Designing a minibinder against a YwpF-like protein

How can a small protein grip a surface where greasy and charged side chains lie side by side? The target, a YwpF-like family protein from Bacillaceae, poses this problem across its strands: covering hydrocarbon releases water favorably, but burying a charge without a partner is costly. However plausible they seem, all structures and binding effects here are computed, not measured.

Target sequence: MKTFKLVALQFADKHDKPQPVTLLDGLIINKEDGENHWVLEALLDKEYEVMFQRLMMNKETFKVYATISKKSNDPATLSAVVTHITTIGNRISVLMDGLLTERRTNMSEIVLADLIEKGLSGPQLLTQFRLHLQDKKTTRPSAQ

Starting 63-residue binder: QQQQEEEEEEEEEEFFKTLLQAATRKVPSLAQLIQQGDTSPEIFEQYVKFVRIKRFLKYVLSQ

This is the structural model for those sequences.
Amino acid sequence: MKTFKLVALQFADKHDKPQPVTLLDGLIINKEDGENHWVLEALLDKEYEVMFQRLMMNKETFKVYATISKKSNDPATLSAVVTHITTIGNRISVLMDGLLTERRTNMSEIVLADLIEKGLSGPQLLTQFRLHLQDKKTTRPSAQ
Amino acid sequence: QQQQEEEEEEEEEEFFKTLLQAATRKVPSLAQLIQQGDTSPEIFEQYVKFVRIKRFLKYVLSQ
Repeated sequence: MKTFKLVALQFADKHDKPQPVTLLDGLIINKEDGENHWVLEALLDKEYEVMFQRLMMNKETFKVYATISKKSNDPATLSAVVTHITTIGNRISVLMDGLLTERRTNMSEIVLADLIEKGLSGPQLLTQFRLHLQDKKTTRPSAQ
Repeated sequence: QQQQEEEEEEEEEEFFKTLLQAATRKVPSLAQLIQQGDTSPEIFEQYVKFVRIKRFLKYVLSQ
């Protein structure tokens, strides 16, 4: 049973676009049960408490993109549910059960599909996709 | 690719050993740290890490 550092976490919005979470620290482990079950722990600022409490109370399943071990790794896609929230000072520690749905998520493919759906083609499509590829090479914390 | 996988396995194994050591380490209670004057941010961060790791491992093992 292997435990990994969870180095980044993003929500998928209703259009599958990644929405970043300001992750202070995190842990993720593969249960190795042959059913793709994982457990995630996220240390977050207390500002996230209302959102995660709502998800937990509703037993709401949500899609996340999780970057494991190194920030340069392609994220995994998981279907997650919040199981516990622990308050520690001005922070929360959130435990989640996850079902792995994609081991290496091609975020560039998601962006490309979105650009095509927005009606971009030819030079405009290429320009916007190239901007995405340049942005992918930089680690960007997204607390907005 | 095989070389990248080897490096990831080594990092994972060291991280797991660190988690096990933290989970088995006794950490003075917050009240004891305050009474001893050890309320530095660094001590609080170690306490936070200990609480998180212990609860995480306890949950995982209870599954």

Each round edits the parent, meaning the best binder so far. Edited residues always belong to the binder.

1. Glu8, in a loop, has no steady target contact, and Lys49, in the second helix, only grazes target Asp25. How is Glu8Lys + Lys49Asn predicted to alter recognition? Recognition is essentially unchanged, and the parent stays. Lys8 finds no partner and Asn49 still grazes Asp25, so charge probably matters little at these positions.

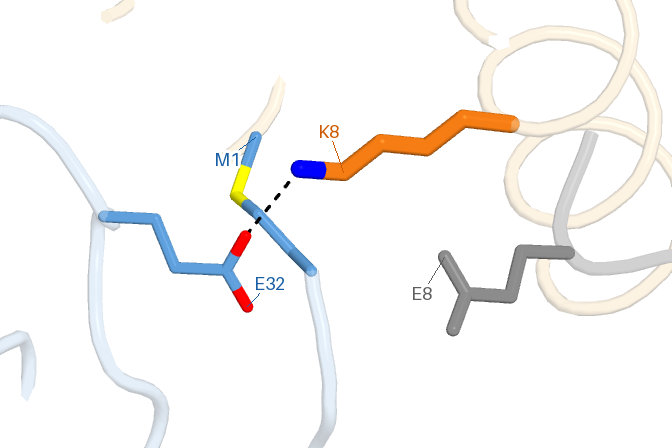
Glu8Lys near target Met1 and Glu32, with the old side chain gray, the new one orange and target residues blue. Dashes in these pictures mark polar contacts in a single prediction; the text counts only contacts that most of the models share.

2. Loop residue Glu12 brushes target Lys2 and Phe4, while Val60, in the second helix, rests on target Ile29 and Val39. Is Glu12Met + Val60Met predicted to improve on the parent? No, it is roughly equal, and is set aside. Met60 trades Ile29 for target Met1, Met12 makes no lasting contact, and binder Arg55 loses target Thr86. Gains and losses may cancel.

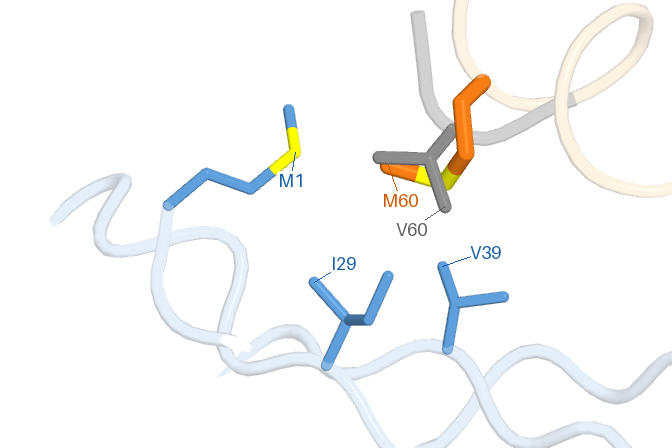
Val60Met with target Met1, Ile29 and Val39.

3. In the second helix, Phe44 skims target Gly89, and Phe56 covers target Leu27, Ile29, Val39 and Glu41. What is the predicted verdict on Phe44Met + Phe56His? Strongly detrimental. No reliable complex emerges. Polar histidine may suit that largely greasy patch poorly, though Met44 could share the blame.

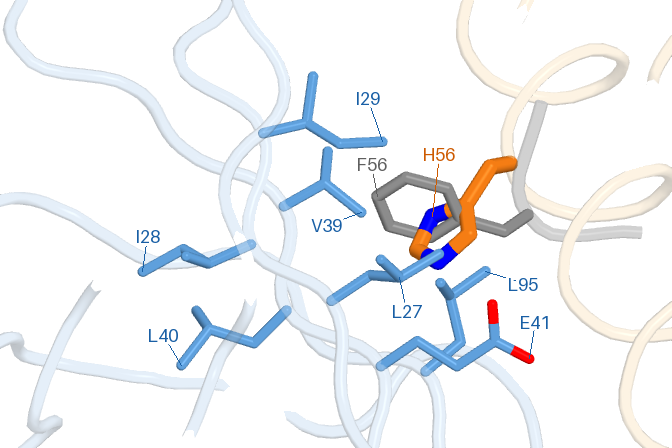
Phe56His with target Leu27, Ile29, Val39 and Glu41.

4. Loop residues Gln1 and Glu8 have no steady partner on the target. Is Gln1Met + Glu8Leu predicted to be beneficial, detrimental or neutral? Neutral, so it is not kept. The binder's new methionine stays free and Leu8 only brushes target Phe4, so the added hydrocarbon probably buries little.

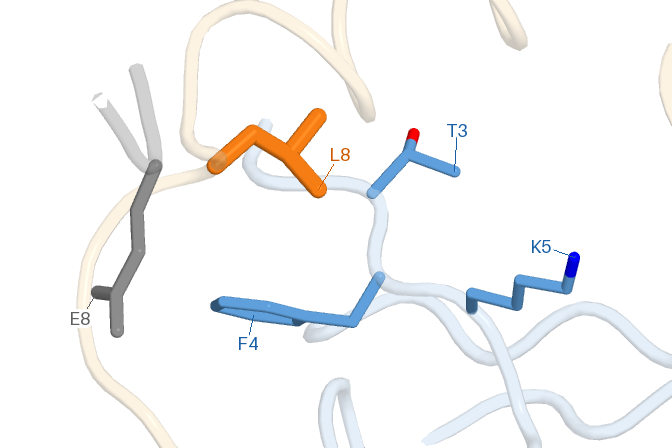
Glu8Leu with target Thr3, Phe4 and Lys5.

5. Glu9, in the binder's short strand, makes no steady contact, while Phe56 covers the target's Leu27 patch. How is Glu9Tyr + Phe56Lys expected to alter recognition? Recognition worsens sharply, and the binder cannot be placed with confidence. Burying lysine's charge is a likely cost, even with target Glu41 nearby, but Tyr9 is not tested separately.

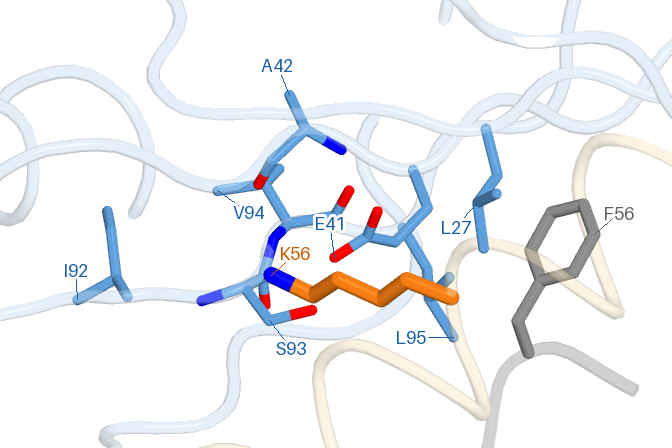
Phe56Lys with target Leu27, Glu41 and Leu95.

6. Arg55 lies against target Thr86 and hydrogen-bonds to it, next to Phe56 on the greasy patch. Is Arg55Asn + Phe56Leu predicted to improve on the parent? Yes, and it becomes the new parent. Asn55 keeps the hydrogen bond, while Leu56 retains target Leu27, Ile29 and Glu41 and exchanges Val39 for Leu95. Binder Glu12 and Phe16 also engage target Met1. Smaller side chains may let the helix settle better, but neither edit can claim the credit alone.

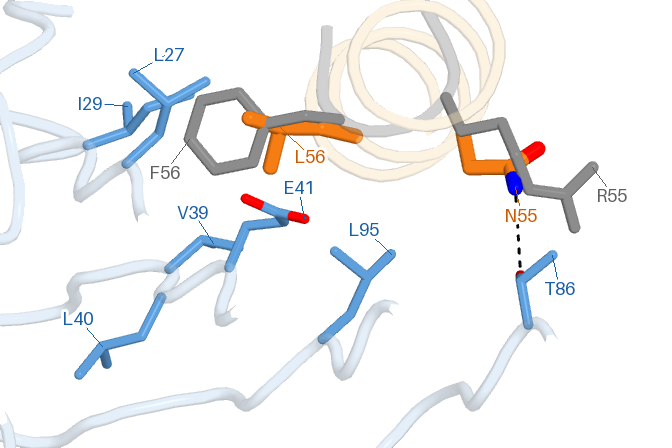
Arg55Asn + Phe56Leu with target Leu27, Ile29, Glu41, Thr86 and Leu95.

7. Phe16, in the first helix, leans on target Met1, and terminal Gln63 on target Lys31. What is the computed verdict on Phe16Leu + Gln63Glu? Neutral, leaving the parent in place. Leu16 preserves the Met1 contact, suggesting that a ring is unnecessary. Glu63 only grazes Lys31 and forms no salt bridge.

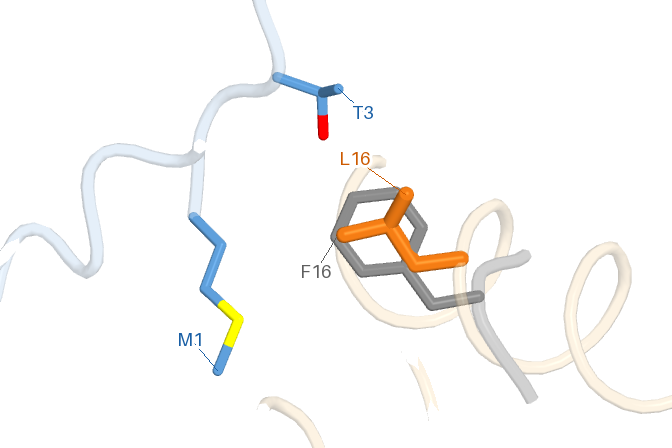
Phe16Leu with target Met1 and Thr3.

8. Arg52, in the second helix, forms salt bridges with target Asp25 and Glu41 and lies along target Leu43. Leu56 fills the adjoining greasy patch. Which prediction fits Arg52Glu + Leu56Tyr: beneficial, detrimental or neutral? Detrimental by a wide margin, with no dependable pose. Glu52 would face like charges, and tyrosine's hydroxyl may fit the patch badly.

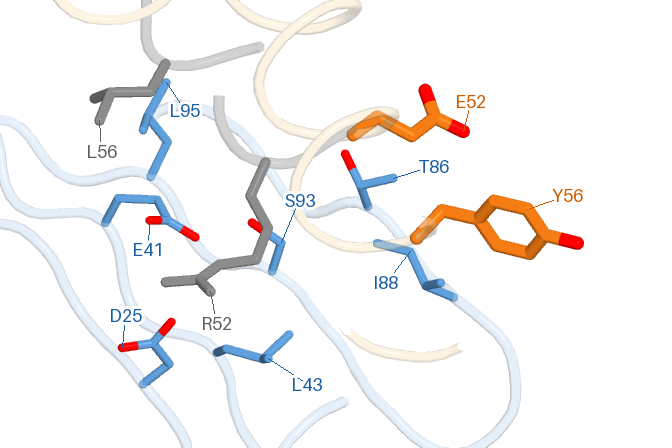
Arg52Glu + Leu56Tyr with target Asp25, Glu41, Leu43 and Leu95.

9. Phe44 lightly touches target Ile88, Gly89 and Arg91, while Arg52 pairs with target Asp25 and Glu41. How does Phe44Met + Arg52Ser alter modelled recognition? Recognition worsens greatly, and no convincing complex forms. Serine cannot replace those salt bridges, which is a plausible cause, although Met44 also appears in the poor result of round 3.

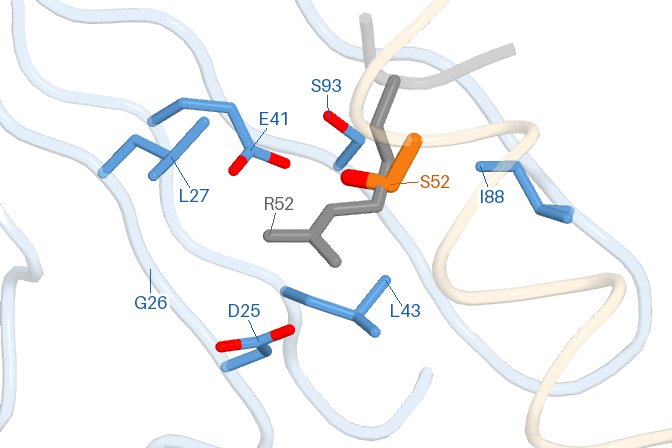
Arg52Ser with target Asp25, Glu41 and Leu43.

10. Early in the second helix, Glu45 forms a salt bridge with target Arg91, and Tyr47 rests on target Ile88. Is Glu45Gln + Tyr47Ile predicted to be an improvement? No, a long step backward. Gln45 keeps only a hydrogen bond to Arg91, Ile47 loses touch with the target, and binder Glu12 and Phe16 release target Met1. Lost charge pairing and shorter reach may both contribute.

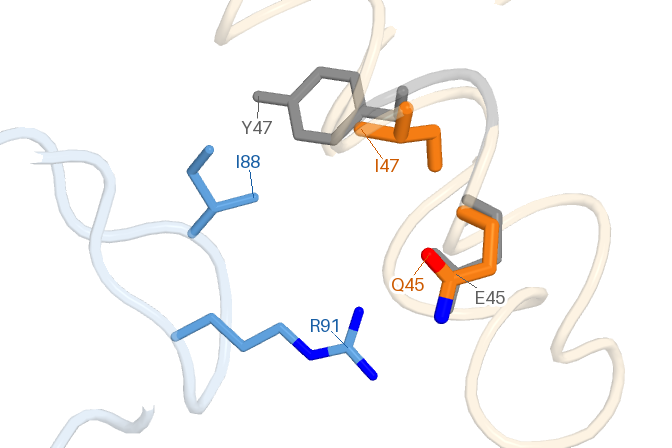
Glu45Gln + Tyr47Ile with target Ile88 and Arg91.

11. Glu12 hydrogen-bonds to the backbone of target Met1 but sits near the like charge of target Glu32. Binder Gln32, in the first helix, has no target partner, and Leu56 occupies the greasy patch. What is the predicted verdict on Glu12Ser + Gln32Arg + Leu56Met? Neutral, so the parent stands. Ser12 and Arg32 make no steady contact. Met56 keeps leucine's partners and adds target Val39, suggesting that a flexible nonpolar chain also fits.

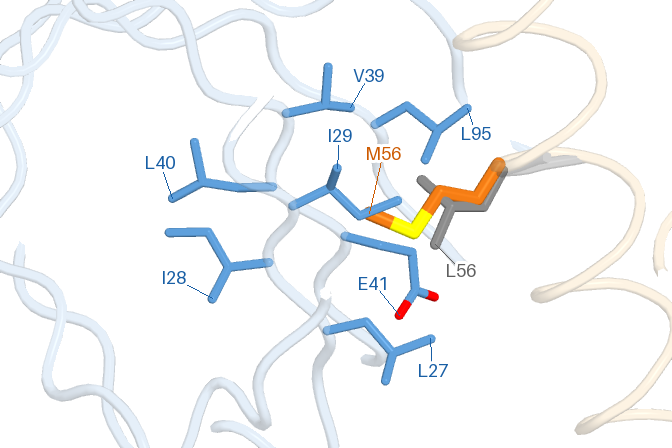
Leu56Met with target Leu27, Ile29, Val39, Glu41 and Leu95.

12. Val48, in the second helix, nestles against target Leu43 and Ile88, and Leu56 against the Leu27 patch. Should Val48Lys + Leu56Trp be expected to be beneficial, detrimental or neutral? Severely detrimental, with no trustworthy placement. Lysine brings charge to a nonpolar contact, and tryptophan may be too bulky. Either could be responsible.

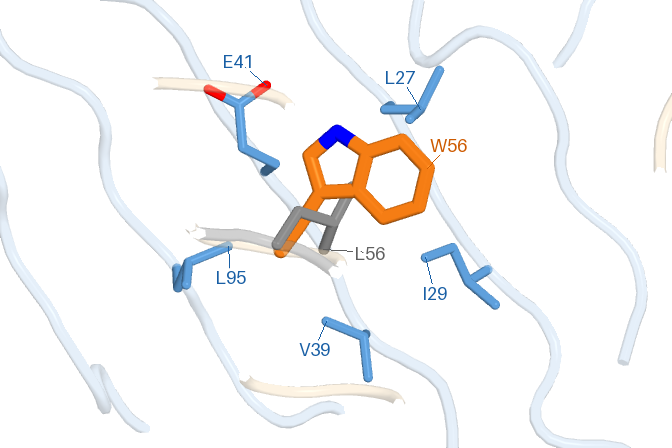
Leu56Trp with target Leu27, Ile29, Val39 and Leu95.

13. Glu12 bonds to the backbone of target Met1, and Glu45 pairs with target Arg91. How is Glu12Asp + Glu45Leu predicted to alter recognition? Recognition worsens. The binder shifts, Asp12 moves onto target Phe4, and Leu45 merely skims Arg91. As in round 10, the lost salt bridge is a likely contributor, though it is not isolated.

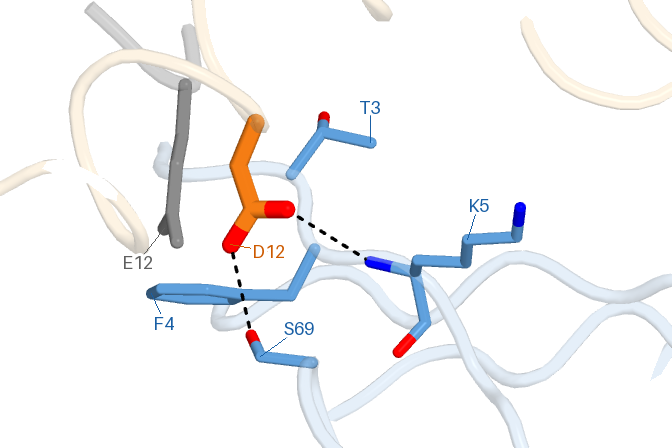
Glu12Asp with target Thr3, Phe4 and Lys5.

14. Glu12 again starts at target Met1, while Val60 sits against target Met1 and Val39. Is Glu12Ser + Val60Gly predicted to improve on the parent? No, a step backward. The pose shifts: Ser12 meets target Thr3 and Phe4, binder Leu61 takes over valine's partners, and binder Leu56 loses target Leu27 and Glu41. Glycine probably leaves a gap and loosens the helix.

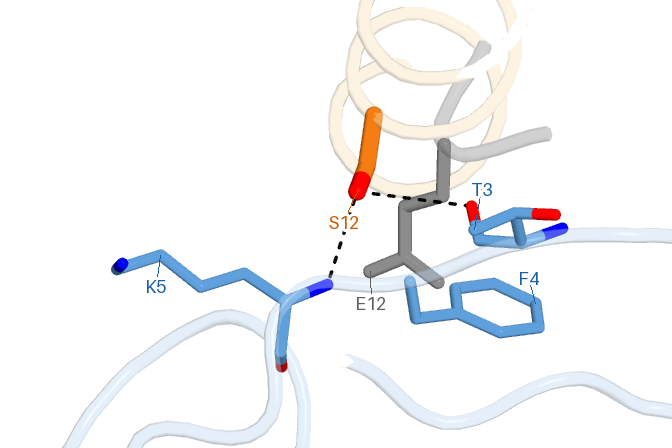
Glu12Ser with target Thr3, Phe4 and Lys5.

15. Glu12, close to target Glu32, and Phe16 both contact target Met1. What is the computed verdict on Glu12Ser + Phe16Leu? Beneficial, and this pair is carried forward. Ser12 has no steady contact, Leu16 holds Met1, and binder Glu8 and Glu10 reach target Phe4 and Lys2. Relief of repulsion is a doubtful explanation, since Glu10 now approaches Glu32 instead. Both edits have appeared in neutral variants, and the contacts do not clearly explain their joint gain.

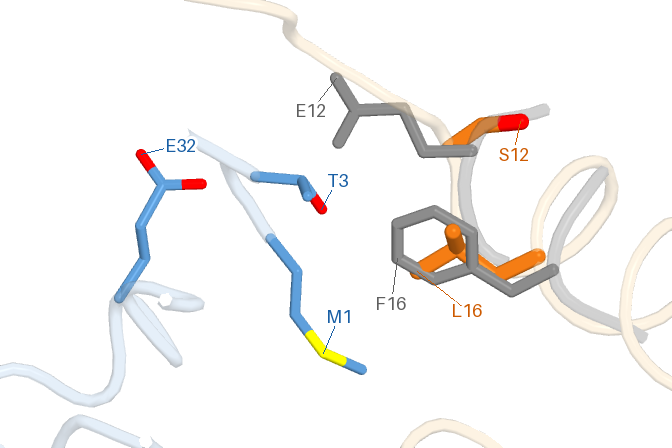
Glu12Ser + Phe16Leu with target Met1, Thr3 and Glu32.

16. Loop residue Glu6 has no steady contact. Glu9 and Glu11 pair backbone to backbone with target Thr3 and Met1 respectively, and Glu11 also hydrogen-bonds to Thr3. Is Glu6Phe + Glu9Gly + Glu11Gln predicted to be beneficial, detrimental or neutral? Beneficial, giving a new parent. Phe6 covers target Thr3, Leu27 and Ile29, while Gly9 and Gln11 keep the pairing and engage Thr3 further. Binder Glu7 and Glu8 add hydrogen bonds to target Thr3 and Lys5. Greater nonpolar burial and a closer strand fit may both help.

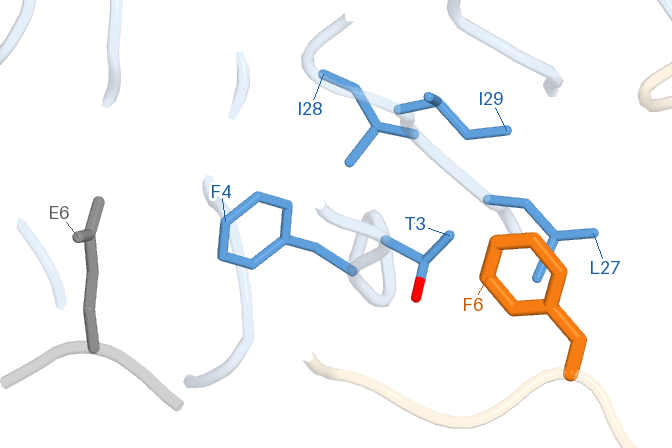
Glu6Phe with target Thr3, Leu27 and Ile29.

17. Tyr47 touches target Ile88, Val48 touches target Leu43, Ile88 and Arg91, and Leu56 spans the greasy patch. How is Tyr47Glu + Val48Leu + Leu56Ala expected to alter recognition? Recognition worsens drastically. The binder shifts, Glu47 loses contact, Leu48 retains only Ile88, and Ala56 scarcely reaches the patch. Binder Phe6 is displaced too. Together the edits probably strip away too much nonpolar contact.

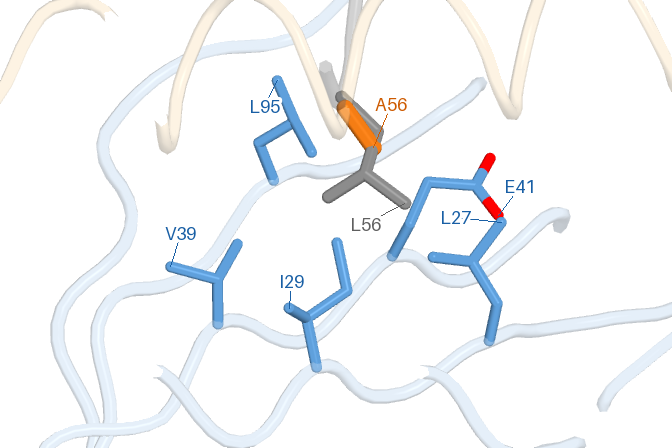
Leu56Ala with target Leu27, Ile29, Val39 and Leu95.

18. Gly9 pairs with target Thr3, Glu10 hydrogen-bonds to the backbone of target Met1, and Gln63 brushes target Lys31. Is Gly9Ser + Glu10Thr + Gln63Tyr predicted to be an improvement? No, a large step backward. Tyr63 lies against Lys31 and bonds to target Asp97, but Ser9 keeps only the backbone pairing, Thr10 loses its hydrogen bond, and binder Phe6 leaves target Leu27 and Ile29. Disruption around the strand seems to outweigh the new contacts.

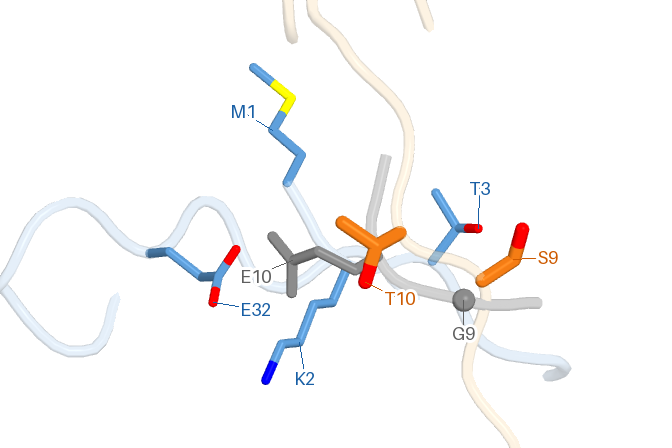
Gly9Ser + Glu10Thr with target Met1, Lys2, Thr3 and Glu32.

19. Leu56 sits in the greasy patch, and Leu61, late in the second helix, grazes target Met1. What is the predicted verdict on Leu56Asn + Leu61Arg? Heavily detrimental, with no credible pose. Both edits put polar groups by nonpolar surfaces, and burying asparagine's amide is probably costly.

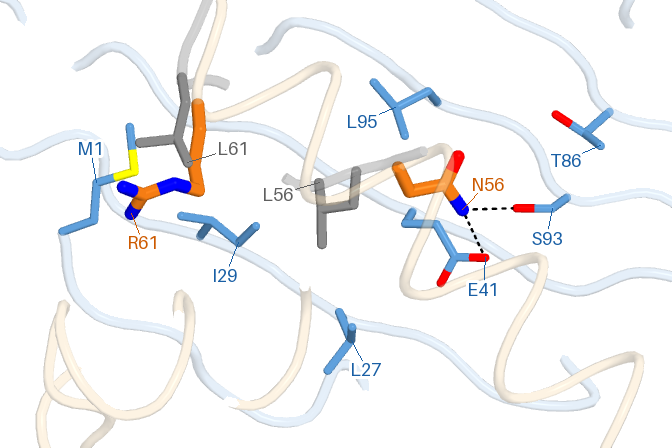
Leu56Asn + Leu61Arg with target Met1, Leu27, Ile29 and Leu95.

The best design is the one from round 16, which also carries the edits of rounds 6 and 15. It is predicted to be far better than the start, with a confidently modelled interface.

Final binder: QQQQEFEEGEQSEEFLKTLLQAATRKVPSLAQLIQQGDTSPEIFEQYVKFVRIKNLLKYVLSQ

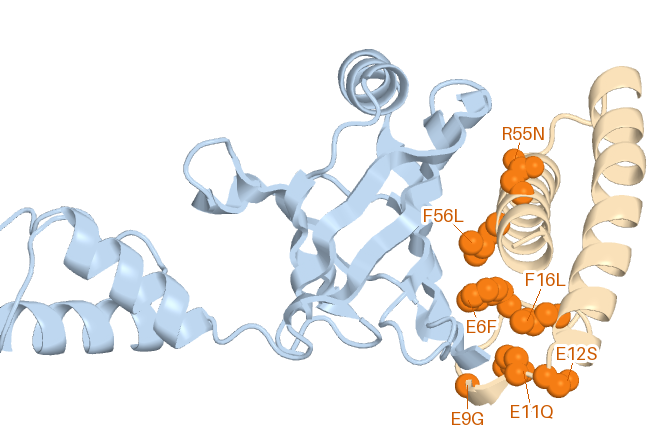
The final complex, with the target pale blue, the binder pale orange and side chains that differ from the start as orange spheres.

What does this target want? The predictions favor a medium-sized nonpolar side chain, leucine or methionine, at binder position 56, over target Leu27, Ile29, Val39 and Leu95. Phenylalanine is tolerated, but variants with polar, charged, tiny or bulkier residues there all fare badly, always alongside other edits. Binder Tyr47, Val48 and Val51 cover target Ile88, while Tyr59 and Val60 cover target Val39.

The predictions also favor matched polar partners: binder Arg52 with target Asp25 and Glu41, binder Glu45 with target Arg91, and hydrogen bonds from binder Asn55 and Tyr59 to target Thr86 and Asp97. Binder Gly9, Glu10 and Gln11 run along target Met1 to Thr3, flanked by nonpolar Phe6 and Leu16. They argue against breaking the salt bridges, putting charge into the greasy contacts, shrinking Val60 to glycine or disturbing that short strand.